# Designing a minibinder against a glutaredoxin

How does a small protein grip a surface where greasy side chains lie among charged ones? Covering nonpolar atoms is favorable, but covering a charge costs it its water, and a partner must make up the difference. The mostly helical site studied here, on a glutaredoxin from Micrococcaceae, poses this problem.

Target sequence: MALEVTVHTKDACGECVKTKNALNLRQVPHQTIHVADDQVEKIEQLRDIAEQMGVGATMPFVQVIDTTTGEAEQWFGHRPDKIVEHITTKRSRKQS

Starting binder, 72 residues: SEEEYKRFLRAMLEFAEEMLERAKNPEIKALLVELIDMIEDVLSQNEPIPEETIREIARKLERIVELFRENN

Structure prediction before any mutation:
Amino acid sequence: MALEVTVHTKDACGECVKTKNALNLRQVPHQTIHVADDQVEKIEQLRDIAEQMGVGATMPFVQVIDTTTGEAEQWFGHRPDKIVEHITTKRSRKQS
Amino acid sequence: SEEEYKRFLRAMLEFAEEMLERAKNPEIKALLVELIDMIEDVLSQNEPIPEETIREIARKLERIVELFRENN
């Protein structure tokens, strides 16, 4: 099983740091995409995604893709519950 | 020692995550998320870990285990 984990971050973002720390403590490989404050189009895209999900667009934005099944999950904010459910648990099963 | 404290915290982190996976009660889930956050913050610092921090984490985990047995 291979998970592709992407963390979108911004400047001065404590929850971004927490999320990356959580992944690093568990040795979870992940890509980081930094969203600079002047990337207005990207920021608007993230706001649109959050609105469609019915949540606030509070960074980080995390995406997880199971490359075997094509299943995708995404969330905003530092979410230890989401990390456990969609990253930690899937990695420990290896053949789910 | 500092290394022993970190080893203890990593064990507690793994245990808390296993409990979170099995937790059904939203109040218990919230307590586990808070505890996991606390442990991760401590492990991510480059500062010495006070013994009282270790004791506080242990007390919080013990309380959550009791609640889990009674209310999950």

The binder approaches with two helices. Its first lies against the target's Arg26 and the helix bearing Asp81 and Val84, while its second reaches the target's Lys18, Leu25, His78 and Pro80. Every structure and effect described here is computed, and none has been confirmed by experiment.

Each mutant is built on the baseline, the best design up to that point. Swaps always refer to the binder.

## 1. L20E/D37R

The binder's Leu20 rests on the target's Asp81 and Val84. Its Asp37 forms a salt bridge with target Lys18 and a hydrogen bond with His78. Tagged with L20E/D37R, the binder is predicted to bind far less readily.

No reliable binding arrangement emerges. Both swaps plausibly bring like charges together, glutamate near the target's Asp81 and arginine near its Lys18, though their effects cannot be separated.

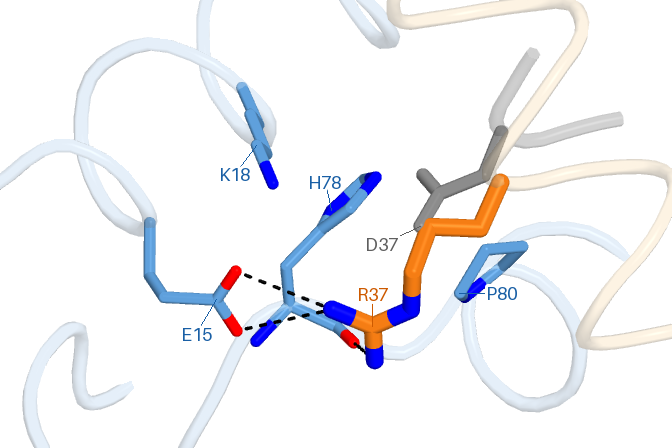
D37R beside target Glu15, Lys18, His78 and Pro80, with the old side chain gray, the new one orange and target residues blue. Each close-up shows one of several predicted models, with close polar atoms joined by dashes; the text goes by what most predictions agree on, which may be fewer bonds.

## 2. L13W/E40W/D41W

Binder Leu13 grazes target Arg26. Binder Glu40 pairs with that arginine and lies against Ala22 and Leu25, while binder Asp41 pairs with target Lys18. Introduced into the baseline, L13W/E40W/D41W produces a large predicted loss in binding.

The complex has no dependable geometry. The tryptophans remove the acids behind two salt bridges and add considerable bulk, and either could be responsible.

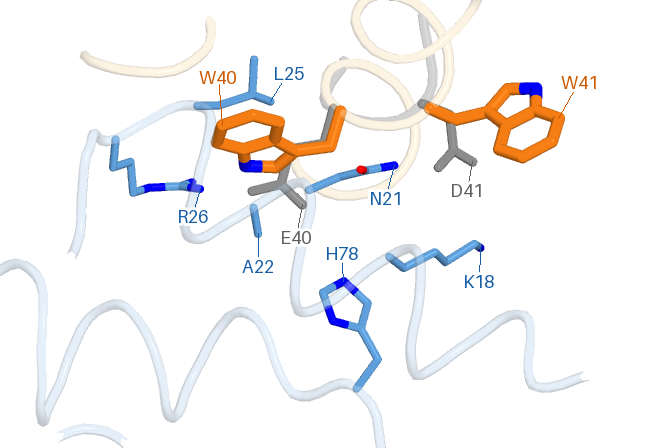
E40W and D41W laid onto the earlier design's pose, with target Lys18, Asn21, Ala22, Leu25, Arg26 and His78.

## 3. R10W/D37Y

Binder Arg10 hydrogen-bonds to the backbone of target Leu25, and binder Asp37 engages target Lys18 and His78. Assuming the binder acquires R10W/D37Y, the complex is expected to be much less stable.

The binder's placement is again uncertain. Tyrosine, like arginine, cannot offer the target's Lys18 a negative charge, although the tryptophan may also contribute.

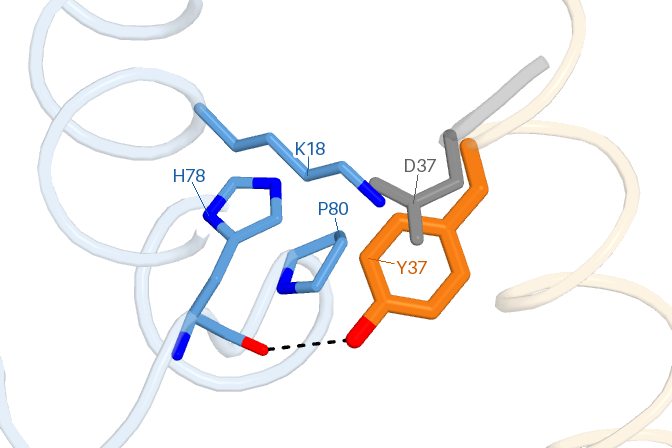
D37Y with target Lys18, His78 and Pro80.

## 4. E21L/S44T

Binder Glu21 touches target Thr89 and forms a salt bridge with Arg93. Binder Ser44 sits against target Asn21. Carrying E21L/S44T, the binder is predicted to bind more readily, and this mutant becomes the baseline.

Leu21 now meets the target's Val84, and Thr44 reaches its Leu25 as well as Asn21. Added nonpolar contact at one or both positions apparently outweighs the lost salt bridge, which may have been worth little if exposed to water.

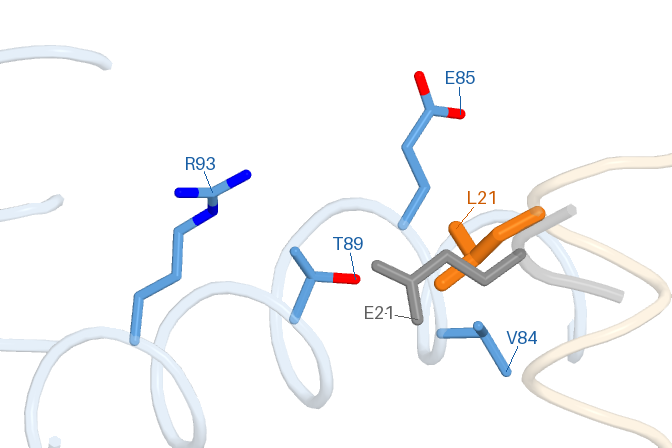
E21L with target Val84, Glu85, Thr89 and Arg93.

## 5. E17R/L20F/L21V

Binder Glu17 pairs with target Arg26, and it joins binder Leu20 and Leu21 around target Val84. Leu20 also touches target Asp81. Placed in the baseline, E17R/L20F/L21V causes a steep drop in predicted binding.

No trustworthy docking is found. Repulsion between the new arginine and the target's Arg26 is a likely cause, and the two hydrophobic swaps cannot be judged from this mutant.

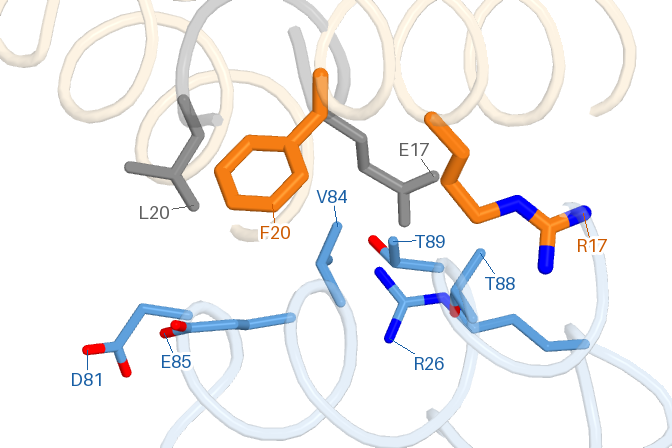
E17R and L20F with target Arg26, Asp81, Val84, Glu85, Thr88 and Thr89.

## 6. R10N/L20A

In the current baseline, binder Arg10 only brushes target Leu25, while binder Leu20 covers Asp81 and Val84. If the binder takes on R10N/L20A, the modelled complex is less stable.

Asn10 makes no lasting contact, and Ala20 scarcely reaches the target's Val84. Binder Glu17 slips off Val84 and presses on Arg26, and binder Asp37 picks up target Pro80. Thinner coverage of Val84 probably explains the decline, though Asn10 may share in it.

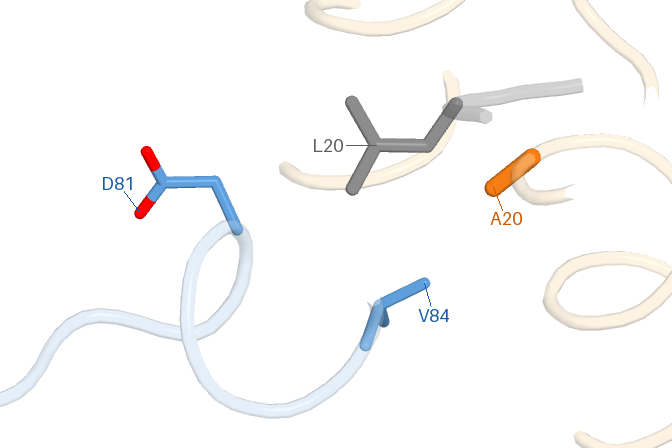
L20A with target Asp81 and Val84.

## 7. V33A/P50K

Binder Val33 leans on target Pro80 and Asp81. Binder Pro50, in a loop, has no steady partner on the target. With V33A/P50K, the binder is expected to bind more readily, so both swaps enter the baseline.

Ala33 touches the same residues only lightly, and Lys50 stays clear. Elsewhere, binder Ile36 gains target Pro80, while binder Leu21 and Lys29 reach target Glu85, the lysine through a salt bridge. The smaller side chain may let the helices settle differently, but an indirect effect of the loop swap remains possible.

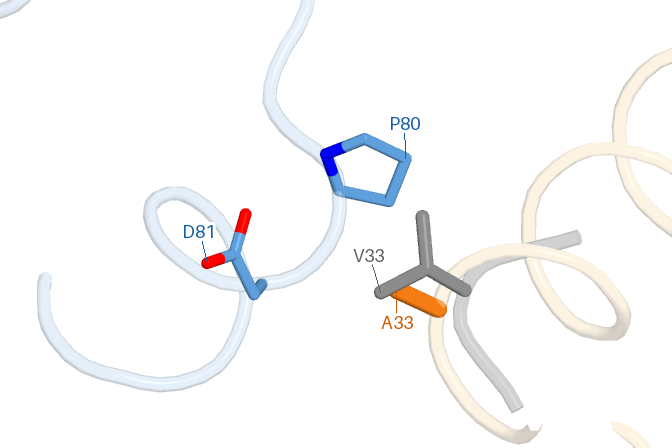
V33A with target Pro80 and Asp81.

## 8. L13E/L21R

Binder Leu13 lies at the edge of target Arg26, and binder Leu21 now spans target Val84, Glu85 and Thr89. Added to the baseline, L13E/L21R brings a large loss in computed binding.

Glu13 forms a salt bridge with the target's Arg26. Arg21 touches and hydrogen-bonds to the target's Thr89 but leaves Val84 and Glu85. The new polar bonds seem a poor exchange for leucine's packing.

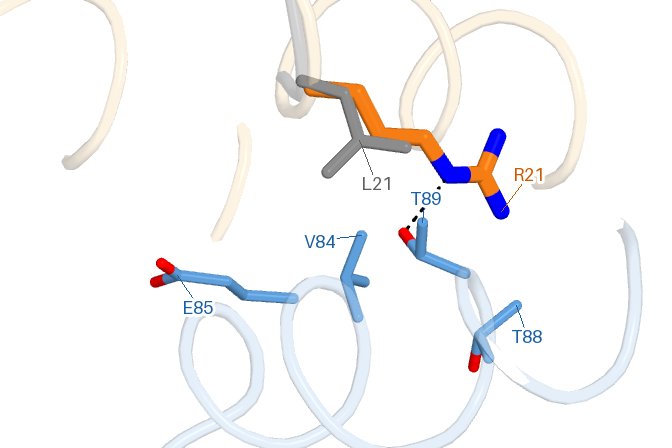
L21R with target Val84, Glu85, Thr88 and Thr89.

## 9. L20R/L21I/A33S

Binder Leu20 contacts target Asp81 and Glu85, Leu21 covers Val84, Glu85 and Thr89, and Ala33 skims Pro80 and Asp81. Should the binder acquire L20R/L21I/A33S, the complex is predicted to be far less stable.

Arg20 lies on the target's Asp81 and Val84 without forming a salt bridge, Ile21 hardly reaches Val84 and Thr89, and Ser33 behaves much like alanine. Binder Lys29 and Ile36 lose their contacts too. Isoleucine branches close to the backbone and may lack leucine's reach, while arginine may pay for partly burying its charge.

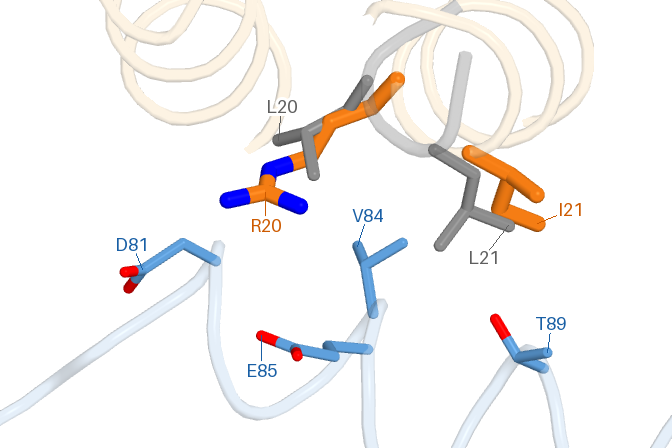
L20R and L21I with target Asp81, Val84, Glu85 and Thr89.

## 10. L21G/L43I

Binder Leu21 rests on target Val84, Glu85 and Thr89, and binder Leu43 on target Leu25. Bearing L21G/L43I, the binder is predicted to bind much less readily.

Ile43 keeps its partner, whereas Gly21 retains only a trace of contact with the target's Val84. Glycine is the likelier cause, since it removes the side chain and tends to loosen helices.

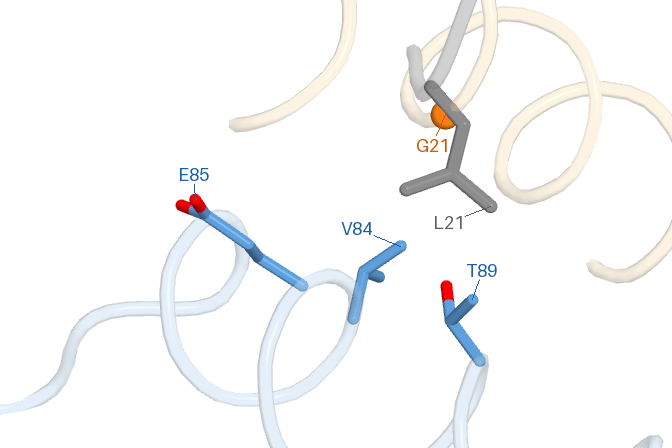
L21G with target Val84, Glu85 and Thr89.

## 11. L21P/D41E

Binder Leu21 has the same partners, and binder Asp41 pairs with target Lys18. In the baseline, L21P/D41E produces a sharp fall in predicted binding.

Pro21 only grazes the target's Val84, and Glu41 touches Lys18 faintly, without the salt bridge. Proline lacks the backbone NH that a helix uses for hydrogen bonding, so distortion may compound the lost contacts.

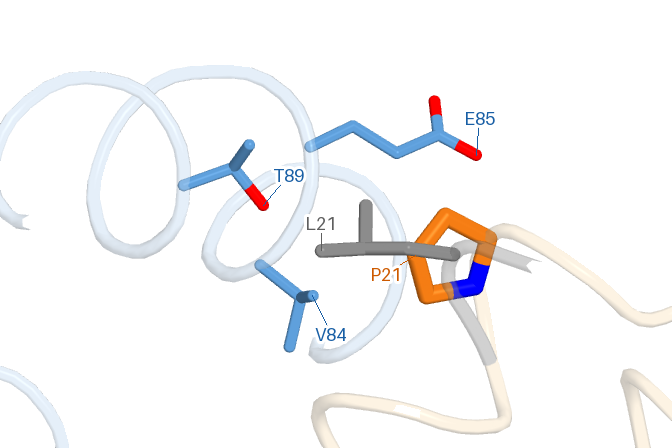
L21P with target Val84, Glu85 and Thr89.

## 12. L20E/D41Y

Binder Leu20 sits against target Asp81 and Glu85, and binder Asp41 bridges to target Lys18. Assuming the binder gains L20E/D41Y, the complex is expected to be far less stable.

No convincing arrangement is obtained. Glutamate would face two target acids, and tyrosine removes a countercharge for Lys18. Either could account for the result.

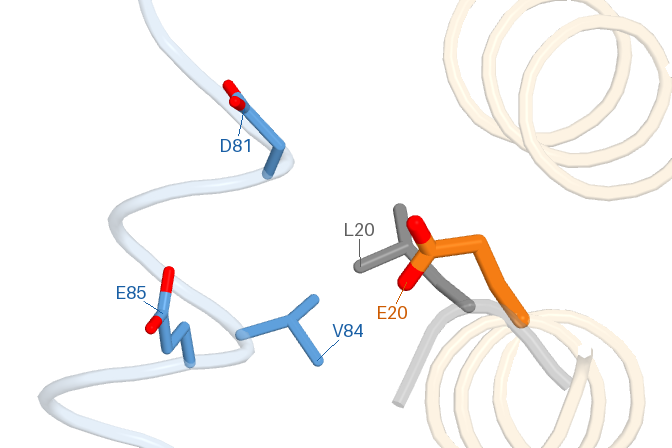
L20E with target Asp81, Val84 and Glu85.

## 13. L21M/D41E

Again we start from binder Leu21 on target Val84, Glu85 and Thr89, and binder Asp41 paired with target Lys18. Tagged with L21M/D41E, the binder is predicted to bind less readily.

Met21 holds the target's Val84 and Thr89, but Glu41 finds no steady partner. The loss is milder than with L21P/D41E, so methionine suits position 21 better than proline does. The remaining deficit may reflect the longer acid's poor fit to Lys18, methionine's flexibility, or both.

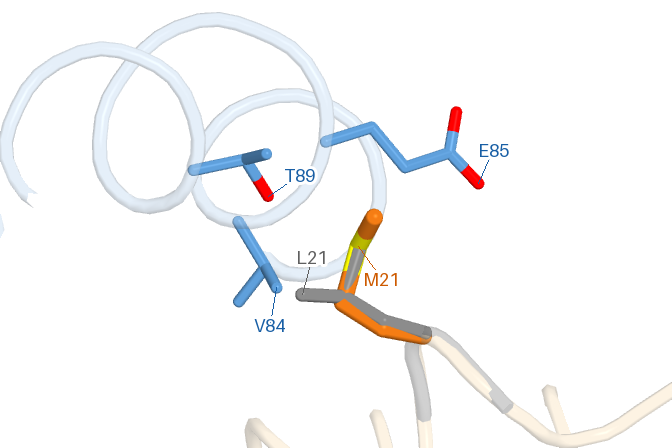
L21M with target Val84, Glu85 and Thr89.

## 14. E17I/E40Y

Binder Glu17 and Glu40 both pair with target Arg26. Glu17 also touches target Val84, and Glu40 touches Ala22 and Leu25. Introduced into the baseline, E17I/E40Y gives a large predicted loss in binding.

The binder has no well-defined position on the target. Removing both acids plausibly leaves the target's Arg26 without compensation, and tyrosine may crowd the site.

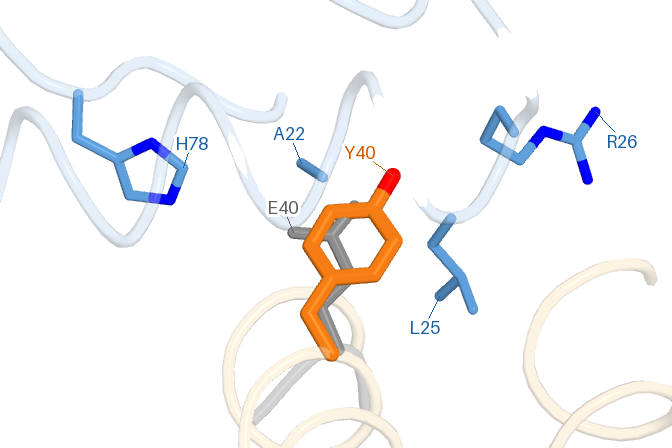
E40Y with target Ala22, Leu25, Arg26 and His78.

## 15. F8M/L20F/E40D

Binder Phe8 has no persistent target contact. Binder Leu20 touches target Asp81 and Glu85, and binder Glu40 meets Ala22, Leu25 and Arg26. Once the binder acquires F8M/L20F/E40D, the modelled complex is more stable, making this the baseline.

Met8 stays off the target, and Phe20 lies on its Asp81 and Val84. Asp40 gives up target Ala22 but keeps Leu25 and the Arg26 salt bridge. Binder Leu21 and Lys29 lose target Glu85, and binder Ile36 loses its firm contact with Pro80.

The ring may cover Val84 better, or the shorter acid may fit more neatly, but no swap is isolated. Phe20 also appeared in mutant 5, which suggests that its companions caused that loss.

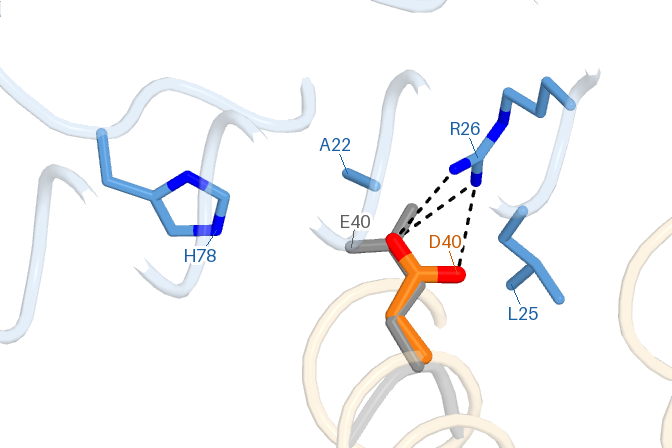
E40D with target Ala22, Leu25, Arg26 and His78.

## 16. I36F/D37I

Binder Ile36 lightly touches target Arg26, Pro80 and Val84. Binder Asp37 bonds to target Lys18 and His78 and rests on Pro80. Given I36F/D37I, the binder is expected to bind far less readily.

Phe36 packs against the target's Pro80, Asp81 and Val84, but Ile37 keeps only Pro80, and binder Thr44 loses target Leu25. The extra packing apparently cannot replace aspartate's polar bonds, though the ring might itself displace the helix.

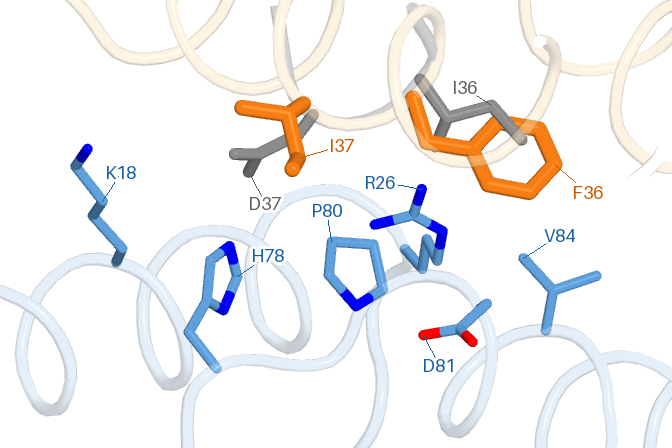
I36F and D37I with target Lys18, Arg26, His78, Pro80, Asp81 and Val84.

## What this target wants

The best design is mutant 15, which carries F8M/L20F/E21L/V33A/E40D/S44T/P50K. Its interface is modelled with confidence, and its predicted binding is far better than that of the starting binder.

Final sequence: SEEEYKRMLRAMLEFAEEMFLRAKNPEIKALLAELIDMIDDVLTQNEPIKEETIREIARKLERIVELFRENN

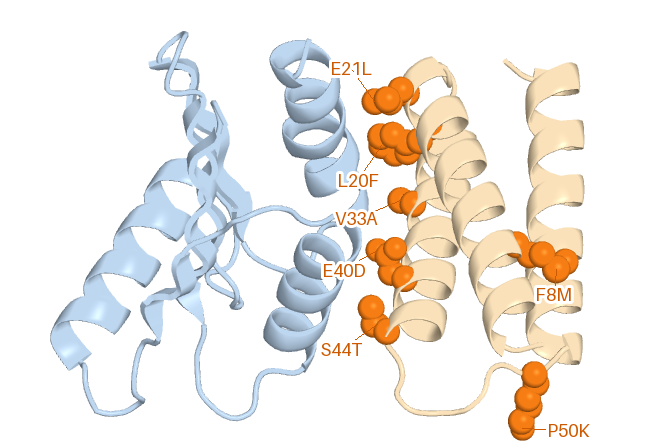
The whole final complex, with the target pale blue, the binder pale orange and side chains that differ from the start as orange spheres.

The predictions favor acids facing the target's basic residues: binder Glu17 and an aspartate or glutamate at 40 for Arg26, and binder Asp37 and Asp41 for Lys18, with Asp37 also bonding to His78. Every mutant that removes one of these charges fares much worse, although each carries other swaps too. Length seems to matter at 41, where glutamate fails to keep the salt bridge.

Beside these charges, the predictions favor nonpolar cover. The target's Val84 takes phenylalanine or leucine at binder position 20 and leucine at 21, while its Leu25 takes binder Leu43 and Thr44. A small residue at binder position 33 appears to suit the approach to target Pro80 and Asp81.

They disfavor charged or tiny residues at 20 and 21, proline or branching near the backbone at 21, and large rings in place of the acids. On this site, added hydrophobic contact seems to pay when the target's Lys18 and Arg26 keep their partners.